# Editing an antibody against an EVE domain protein

The target is an EVE domain-containing protein from Chlorobiales, possibly one domain of it: MNFFLLKTEPDDYNIDALARDGETLWDGVENALALKHLRAVKKGDKCFIYHTGKEKRIVGLAEAVADASNEKDATCQLKFLEKFATPLSLAEMKNIDVFQAFELLRLPRLSVMPVPAAIVQEILKRVR

The starting binder is an antibody Fv: VH: EVKLVESGGGLVKPGGSLKLSCAASGFPIGLLPTSWVRQTPEKRLEWVATIMPKDGEVYSLDSVKGRFTFFRDNARNTLYLQMSSLRSEDTAMYFCSRRIVDGKKQYWGQGTLVTVSS VL: DVLMTQTPLSLPVGLGDQASISCRSSQSLVTSNGTTYLEWYLQKPGQSPKLLIYKVSNRASGVPDRFSGSGSGTDFTLKISRVEAEDLGVYYCFQYTHDIQTFGGGTKLEIK

Here is the predicted structure of the unmutated complex.
Amino acid sequence: MNFFLLKTEPDDYNIDALARDGETLWDGVENALALKHLRAVKKGDKCFIYHTGKEKRIVGLAEAVADASNEKDATCQLKFLEKFATPLSLAEMKNIDVFQAFELLRLPRLSVMPVPAAIVQEILKRVR
Amino acid sequence: EVKLVESGGGLVKPGGSLKLSCAASGFPIGLLPTSWVRQTPEKRLEWVATIMPKDGEVYSLDSVKGRFTFFRDNARNTLYLQMSSLRSEDTAMYFCSRRIVDGKKQYWGQGTLVTVSS
Amino acid sequence: DVLMTQTPLSLPVGLGDQASISCRSSQSLVTSNGTTYLEWYLQKPGQSPKLLIYKVSNRASGVPDRFSGSGSGTDFTLKISRVEAEDLGVYYCFQYTHDIQTFGGGTKLEIK
């Protein structure tokens, strides 16, 4: 089981909308590296939901209910798991050593990325 | 490949009924909002309804409330529009469409023609 | 309902010319969070409408950079810097900021 992070504009689709809907199809990924990461998502993998724009924070968790598609326009079916009581902001992460290698900080335009186990543990410690 | 195909259009008298279908392939129809849009003979475009995921909550024009019923069959991956009490102003090409979440791309069907005429 | 008024209704142009189409809404299209859900579409004869511009000024996937959108609040403009034959058709603006979503009446771009 692996963890990923997925970015969304909260005005377009936010964690509350995902909680209301229960499931969604994560689509619209265009960047070649982001598509590579999305295609690597397998059934049961976890996905952190990150709100972009003014918020810039990790706000919740979803689970892949099937393997991501291998099509040119890759998609992933996700179900809602959790809205975090204490979202973790980008500003906070920038001041914490374990996050300095995190692709979220290093590649600001990347919208889909794997989350290494050490970073997963640090995120979960802070958002719960 | 994402694809939407409308069917069920035809000629019907005022006051009549007709059931339109929007068959989806390449994605599960129940996971994203899907819309009906119609185009009149005068080439005006009119949004008719959006059907939300999960519980199928519908947002629609007031002029069709009580006359049009929208429902989804996830097993057939198909959205339906049941029309009743049809009026001449309902004459249009009916499209179904879907927007991707960030809005930069959309998928439209080819449309199905509904003609309401004596 | 939000009225979307397009001008002109018909726009004859020469190939290579610039074209400009106006869309005005009867109400602000800005959400409480600052987003403006204003789109532009092109419909060619016998085809479904095709998205050109989303959120006022962003080109949709695959749309050439000769198309640009601008505006704010209630006044919006689509510009085509160098009209090509493939650009001919009817252009529509559309808003879905409000619960009842509405199109403009259309602008036919045609050869002079």

The target site is rich in acidic residues. It includes a loop carrying Glu9, Asp11, Asp12 and Tyr13, the helical Arg20 and Asp21, a strand from Glu23 to Trp26, and a loop from Asp27 to Glu30, along with Glu71, Asp73 and Gln77.

Numbering is sequential along each chain and follows no antibody scheme. Binder residues are labelled heavy-chain or light-chain. All structures and outcomes here are computer predictions, not measurements.

## 1. What does light-chain T31V do?

Light-chain Thr31, in CDR-L1, only grazes the target's Asp11. The predicted effect is strongly negative. Valine has almost the same shape as threonine, yet the model finds no reliable binding arrangement. The lost hydroxyl may matter to the loop or its polar surroundings, though so faint a contact cannot explain the drop.

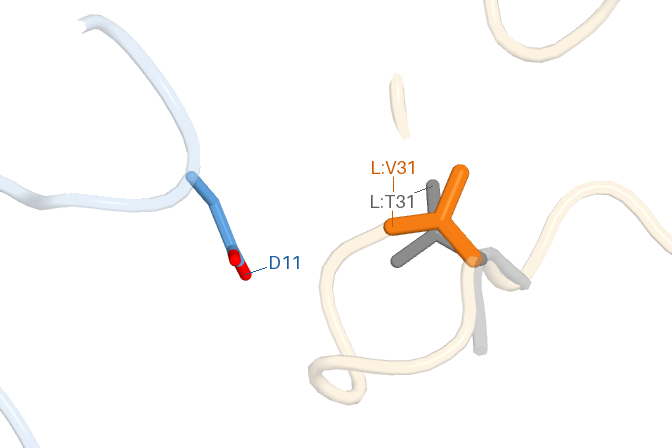
Light-chain T31V overlaid on the earlier pose near Asp11, with the old side chain gray, the new one orange and target residues blue. Dashes in these pictures mark polar contacts in a single prediction; the text follows the consensus of the predictions, so the two can differ.

## 2. How do heavy-chain L31A and K104Q fare with light-chain T31P and T35V?

Heavy-chain Leu31, in CDR-H1, rests against the target's Glu23, Thr24, Leu25 and Gln77, and heavy-chain Lys104 forms a salt bridge with Glu30. Light-chain Thr31 grazes Asp11, while light-chain Thr35 hydrogen-bonds to it.

This candidate ranks far lower and cannot be placed with confidence. It gives up nonpolar bulk, a positive charge and hydroxyl groups together, so no single loss can be blamed.

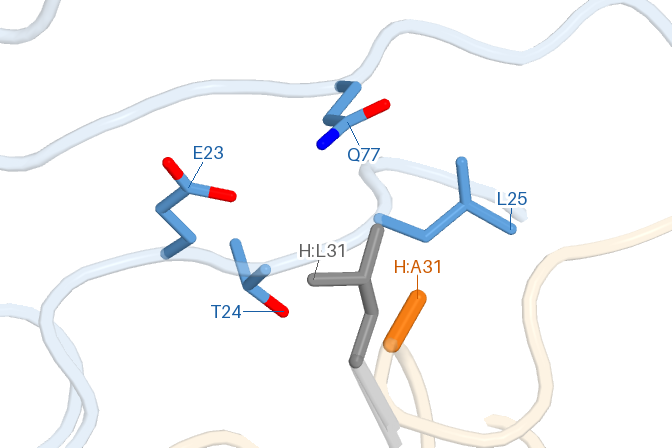
Heavy-chain L31A overlaid on the earlier pose, with target Glu23, Thr24, Leu25 and Gln77.

## 3. What follows from heavy-chain I100S?

Heavy-chain Ile100, in CDR-H3, lies against the target's Asp27. The edit is predicted to be helpful and is carried forward.

Serine only brushes Asp27 and Gly28, but nearby contacts rearrange. Heavy-chain Lys105 takes over the Glu30 salt bridge from heavy-chain Lys104, and light-chain Lys55 gains one with Asp11, while light-chain Tyr37 loses its hydrogen bond to Asp12. A small polar side chain probably suits this acidic spot better than a larger, greasy one.

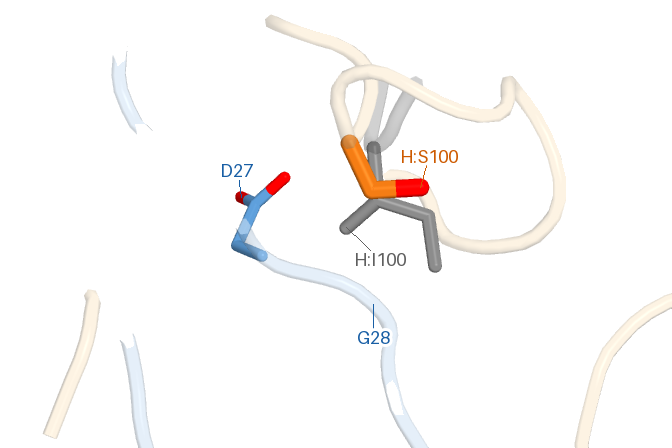
Heavy-chain I100S beside target Asp27 and Gly28.

## 4. What happens with heavy-chain L31F?

Heavy-chain Leu31 still sits on the target's Glu23, Thr24, Leu25 and Gln77. Predicted affinity is much lower with phenylalanine, and no dependable pose emerges. Both residues are hydrophobic, so shape is the likely issue: a broad, flat ring may not fit where leucine does.

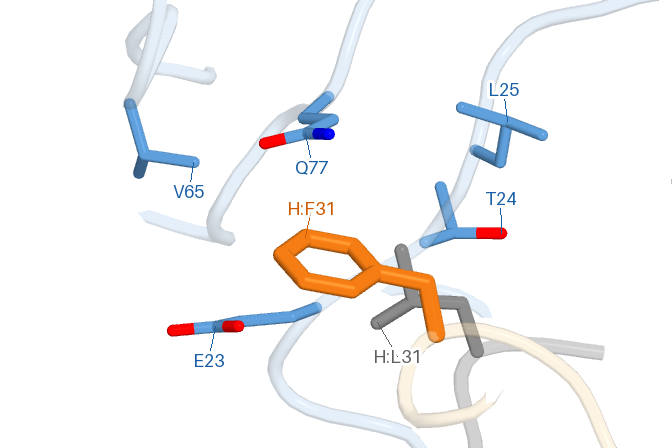
Heavy-chain L31F with target Glu23, Thr24, Leu25, Val65 and Gln77.

## 5. Where does heavy-chain F27D rank?

Heavy-chain Phe27, in CDR-H1, makes only glancing contact with the target's Leu25. The candidate ranks far below the best design so far.

Aspartate actually adds contacts, meeting Leu25 and Thr75 and hydrogen-bonding to the latter, although light-chain Lys55 loses its salt bridge with Asp11. The ring may support the loop from within, and another negative charge may be unwelcome near an acidic target.

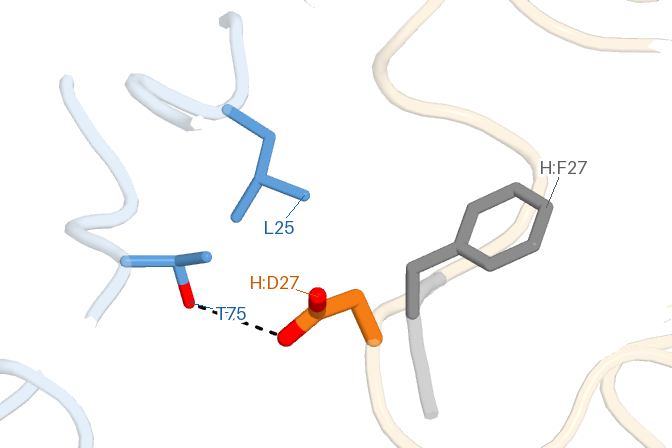
Heavy-chain F27D near target Leu25 and Thr75.

## 6. What about heavy-chain L31F, K54Y and D102A with light-chain S61R?

In the heavy chain, Leu31 covers the target's Glu23 to Leu25 and Gln77, Lys54 touches Asp21 and hydrogen-bonds to the Arg20 backbone, and Asp102 skims Asp12, Asp27 and Gly28. Light-chain Ser61 hydrogen-bonds to Glu30. The combined predicted effect is negative.

The phenylalanine keeps only Glu23, the tyrosine scarcely reaches Arg20, and heavy-chain Leu32 leaves Leu25. Meanwhile, the alanine meets Trp26 and forms a backbone hydrogen bond with Asp27, and the arginine bonds to the Glu30 backbone. These gains may explain why the drop is smaller than with L31F alone.

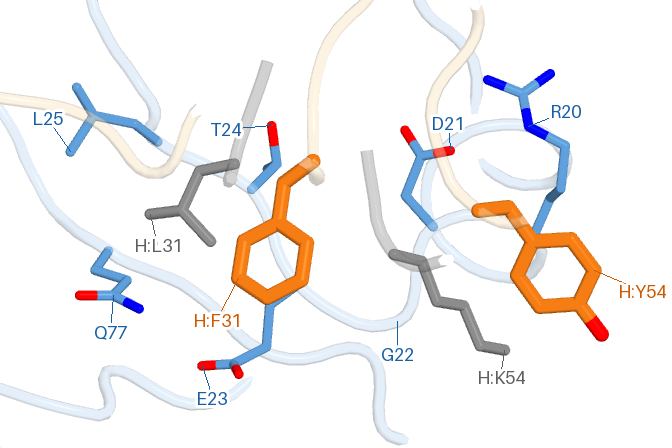
Heavy-chain L31F and K54Y with target Arg20 through Leu25 and Gln77.

## 7. How does heavy-chain P28T combine with L31Y, K54W and D102R?

Heavy-chain Pro28 lightly touches the target's Gln77, and heavy-chain Leu31 lies along the Glu23 strand. Heavy-chain Lys54 engages Arg20 and Asp21, while heavy-chain Asp102 skims Asp12, Asp27 and Gly28.

The set is predicted to be very harmful, leaving the binder without a convincing placement. A ring at heavy-chain 31 is again a suspect, but the other bulky replacements or the lost proline could contribute.

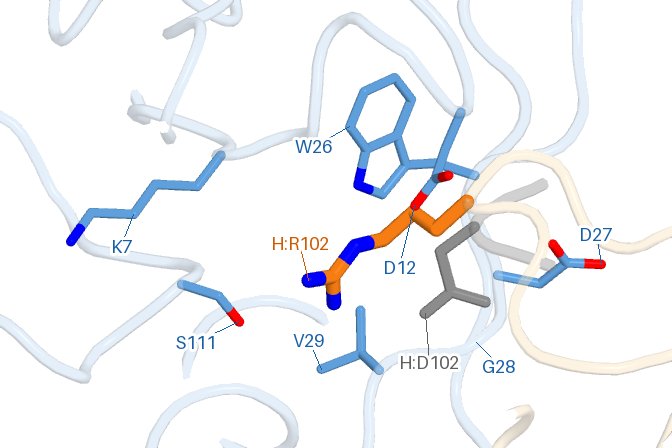
Heavy-chain D102R among target residues including Asp12, Trp26, Asp27 and Gly28.

## 8. What does light-chain T31N do?

In the best design so far, light-chain Thr31 has no lasting contact with the target. With asparagine the candidate ranks higher, so the edit is kept.

Asparagine makes no lasting contact either, though heavy-chain Lys104 gains a salt bridge with the target's Glu9. Given the valine result, this position seems to prefer a polar residue, perhaps for the sake of loop shape. Direct contacts do not account for the gain.

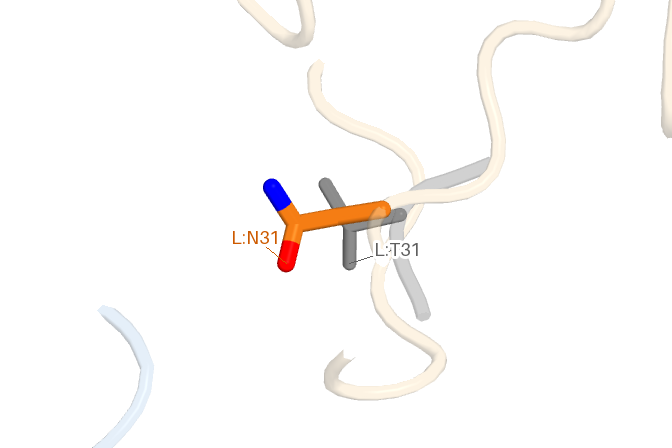
Light-chain T31N, with no target residue close enough to draw.

## 9. How do heavy-chain S100H and K104Y fare with light-chain K55N and S61R?

Heavy-chain Ser100 now sits against the target's Asp27, and heavy-chain Lys104 pairs with Glu9. Light-chain Lys55, in CDR-L2, forms salt bridges with Glu9, Asp11 and Asp12, and light-chain Ser61 hydrogen-bonds to Glu30.

Predicted affinity is far lower, and the modelled pose is unreliable. Removing the lysines that face the acidic loop is a plausible cause, as is crowding by histidine, but the edits cannot be separated.

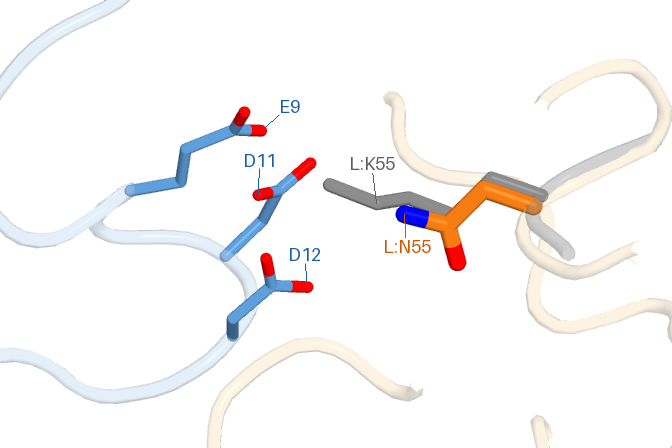
Light-chain K55N overlaid on the earlier pose, with target Glu9, Asp11 and Asp12.

## 10. What comes of light-chain Y96F?

Light-chain Tyr96, in CDR-L3, has no persistent target contact. The edit is predicted to be harmless but brings no clear gain, so tyrosine stays. Phenylalanine likewise makes no steady contact, suggesting that the hydroxyl matters little here.

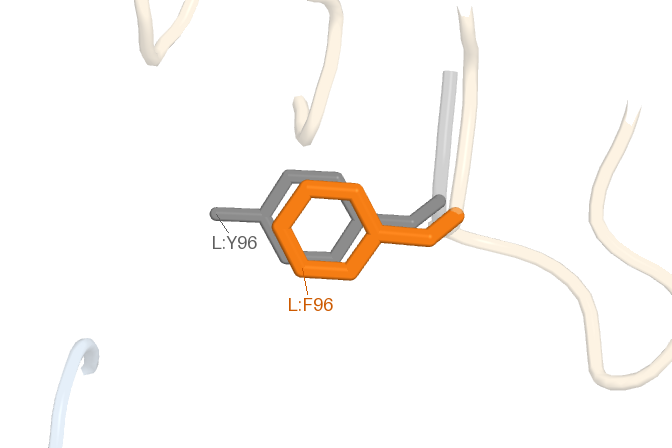
Light-chain Y96F, with no target residue within drawing range.

## 11. Where does heavy-chain L31E rank?

Heavy-chain Leu31 remains against the target's Glu23, Thr24, Leu25 and Gln77. Glutamate ranks much lower and yields no trustworthy complex. It probably both sacrifices nonpolar packing and repels Glu23. Together with L31F, this suggests that the position needs a particular shape as well as hydrophobicity.

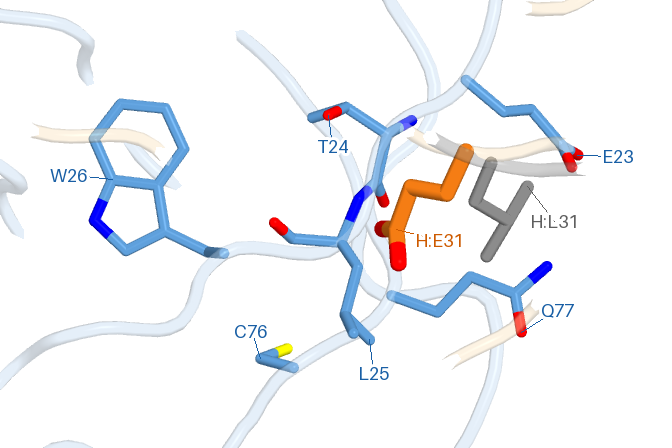
Heavy-chain L31E overlaid on the earlier pose, with target residues including Glu23, Thr24, Leu25 and Gln77.

## 12. What about heavy-chain V101L, D102N and G103L with light-chain H98Y?

Heavy-chain Val101 contacts the target's Tyr13 and Trp26, and its backbone hydrogen-bonds to Asp27. Heavy-chain Asp102 grazes Asp12 and Gly28. Neither heavy-chain Gly103 nor light-chain His98 touches the target consistently. The predicted effect is positive, and all four edits join the best design so far.

Heavy-chain Leu101 preserves valine's contacts, Asn102 hydrogen-bonds to the target's Gly28 backbone, and Leu103 settles against Asp12. Light-chain Tyr98 makes no steady contact. Less negative charge and added packing may outweigh the salt bridges lost to Glu9 and Glu30, though no edit can be credited alone.

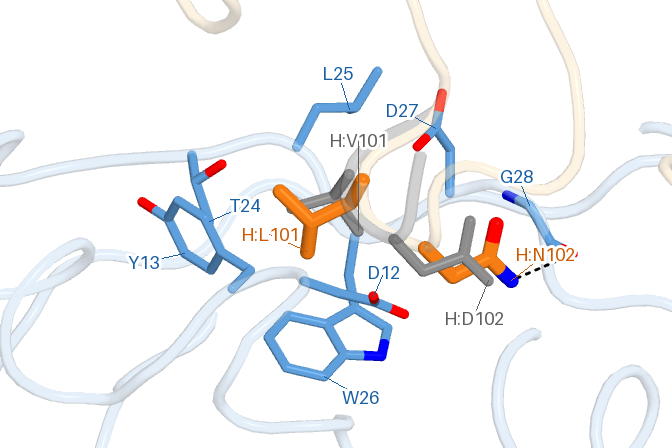
Heavy-chain V101L and D102N with target Asp12, Tyr13 and Thr24 through Gly28.

## 13. How do heavy-chain F27H and L31S combine with light-chain T35S and Y37V?

Heavy-chain Phe27 brushes the target's Leu25, beside the patch covered by heavy-chain Leu31. Light-chain Thr35 hydrogen-bonds to Asp11, and light-chain Tyr37 to its backbone. This candidate ranks far lower.

Histidine leans on Leu25, but both serines make only faint contacts and valine makes no steady one. Heavy-chain Leu32 loses Leu25, and light-chain Lys55 loses its Asp11 salt bridge. The smaller side chains seem to loosen both the strand patch and the hold on Asp11.

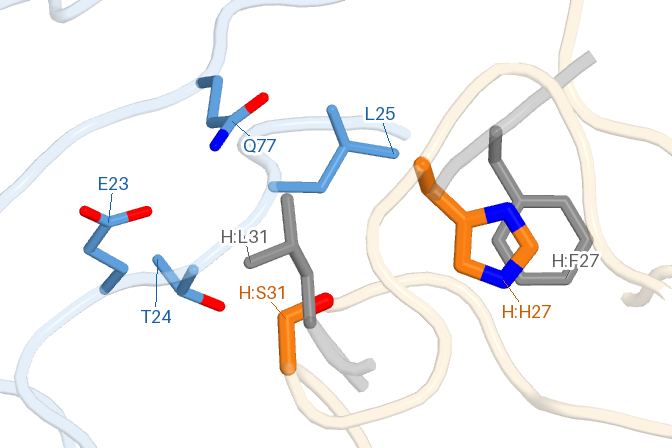
Heavy-chain L31S and F27H near target Glu23, Thr24, Leu25 and Gln77.

## 14. What follows from heavy-chain R98P and L103Y with light-chain T35W and Y37D?

Heavy-chain Arg98 forms a salt bridge with the target's Asp27, and heavy-chain Leu103 rests on Asp12. Light-chain Thr35 and Tyr37 both hydrogen-bond to Asp11. The edits are predicted to be very harmful.

The binder shifts position. Tyrosine still meets Asp12 and tryptophan meets Asp11, but proline and aspartate make no stable contact. Losing the salt bridge and hydrogen bonds, while adding a carboxylate near the acidic loop, probably costs more than the rings return.

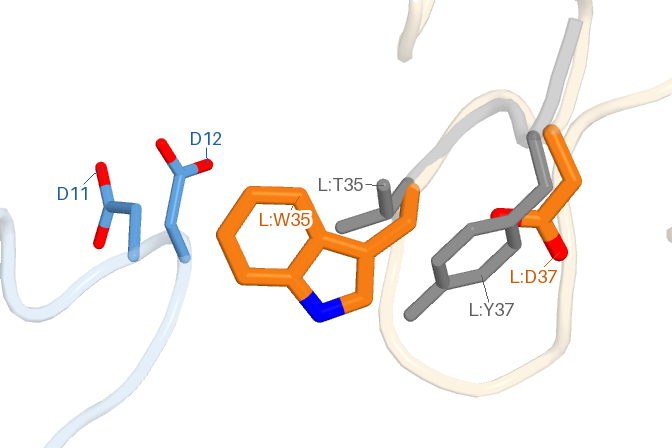
Light-chain T35W and Y37D near target Asp11 and Asp12, with the old binder overlaid on the new pose.

## 15. What does heavy-chain S100T do?

Heavy-chain Ser100 now lightly touches the target's Asp27 and Gly28. Predicted affinity is about the same with threonine, and serine is retained. Threonine sits more snugly against both residues without a clear benefit, so either small hydroxyl side chain appears acceptable.

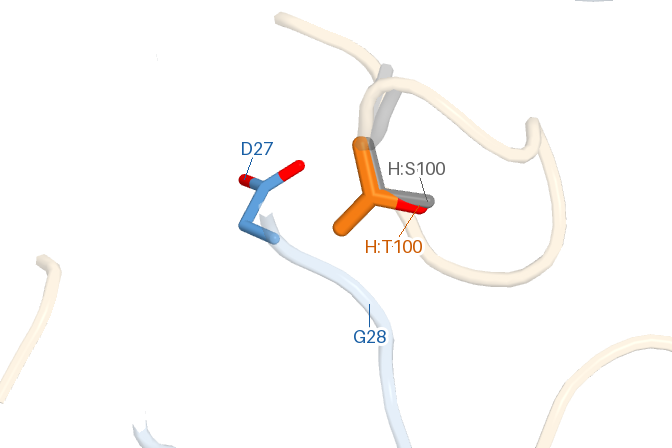
Heavy-chain S100T beside target Asp27 and Gly28.

## Which design comes out on top?

Candidate 12 is the overall best, ranking far above the start with a confidently modelled interface. It carries heavy-chain I100S, V101L, D102N and G103L, plus light-chain T31N and H98Y.

Its sequence is: VH: EVKLVESGGGLVKPGGSLKLSCAASGFPIGLLPTSWVRQTPEKRLEWVATIMPKDGEVYSLDSVKGRFTFFRDNARNTLYLQMSSLRSEDTAMYFCSRRSLNLKKQYWGQGTLVTVSS VL: DVLMTQTPLSLPVGLGDQASISCRSSQSLVNSNGTTYLEWYLQKPGQSPKLLIYKVSNRASGVPDRFSGSGSGTDFTLKISRVEAEDLGVYYCFQYTYDIQTFGGGTKLEIK

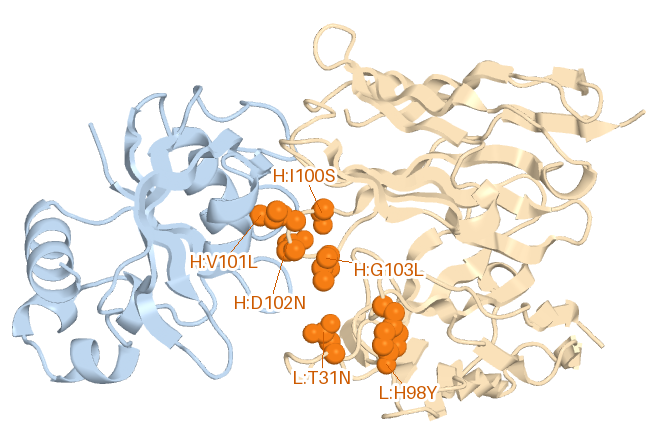
The final complex, with the target pale blue, the binder pale orange and side chains that differ from the start as orange spheres.

## What does this target want from a binder?

The predictions favor leucine at heavy-chain 31, supported by heavy-chain Leu32, over the target's Glu23–Leu25 strand. Heavy-chain Pro53 and Lys54 cover the adjoining Arg20 and Asp21. In CDR-H3, the preferred pattern is a small polar residue at 100, an aliphatic one at 101 against Tyr13 and Trp26, asparagine at 102 by Gly28, and leucine at 103 by Asp12. The last three are supported only as a group.

The modelled interface meets the target's acids with positive charges: heavy-chain Arg98 for Asp27, heavy-chain Lys105 for Asp73, and light-chain Lys55 for Asp11 and Asp12. Light-chain Thr35 and Tyr37 supply hydrogen bonds to Asp11, and light-chain Ser61 to Glu30. Light-chain 31 does best with asparagine, despite lacking steady contact.

The predictions argue against a ring or an acid at heavy-chain 31, aspartate at heavy-chain 27, and valine at light-chain 31. Combinations that shrink heavy-chain Leu31 or strip away the partners of Asp11 and Asp27 also rank poorly.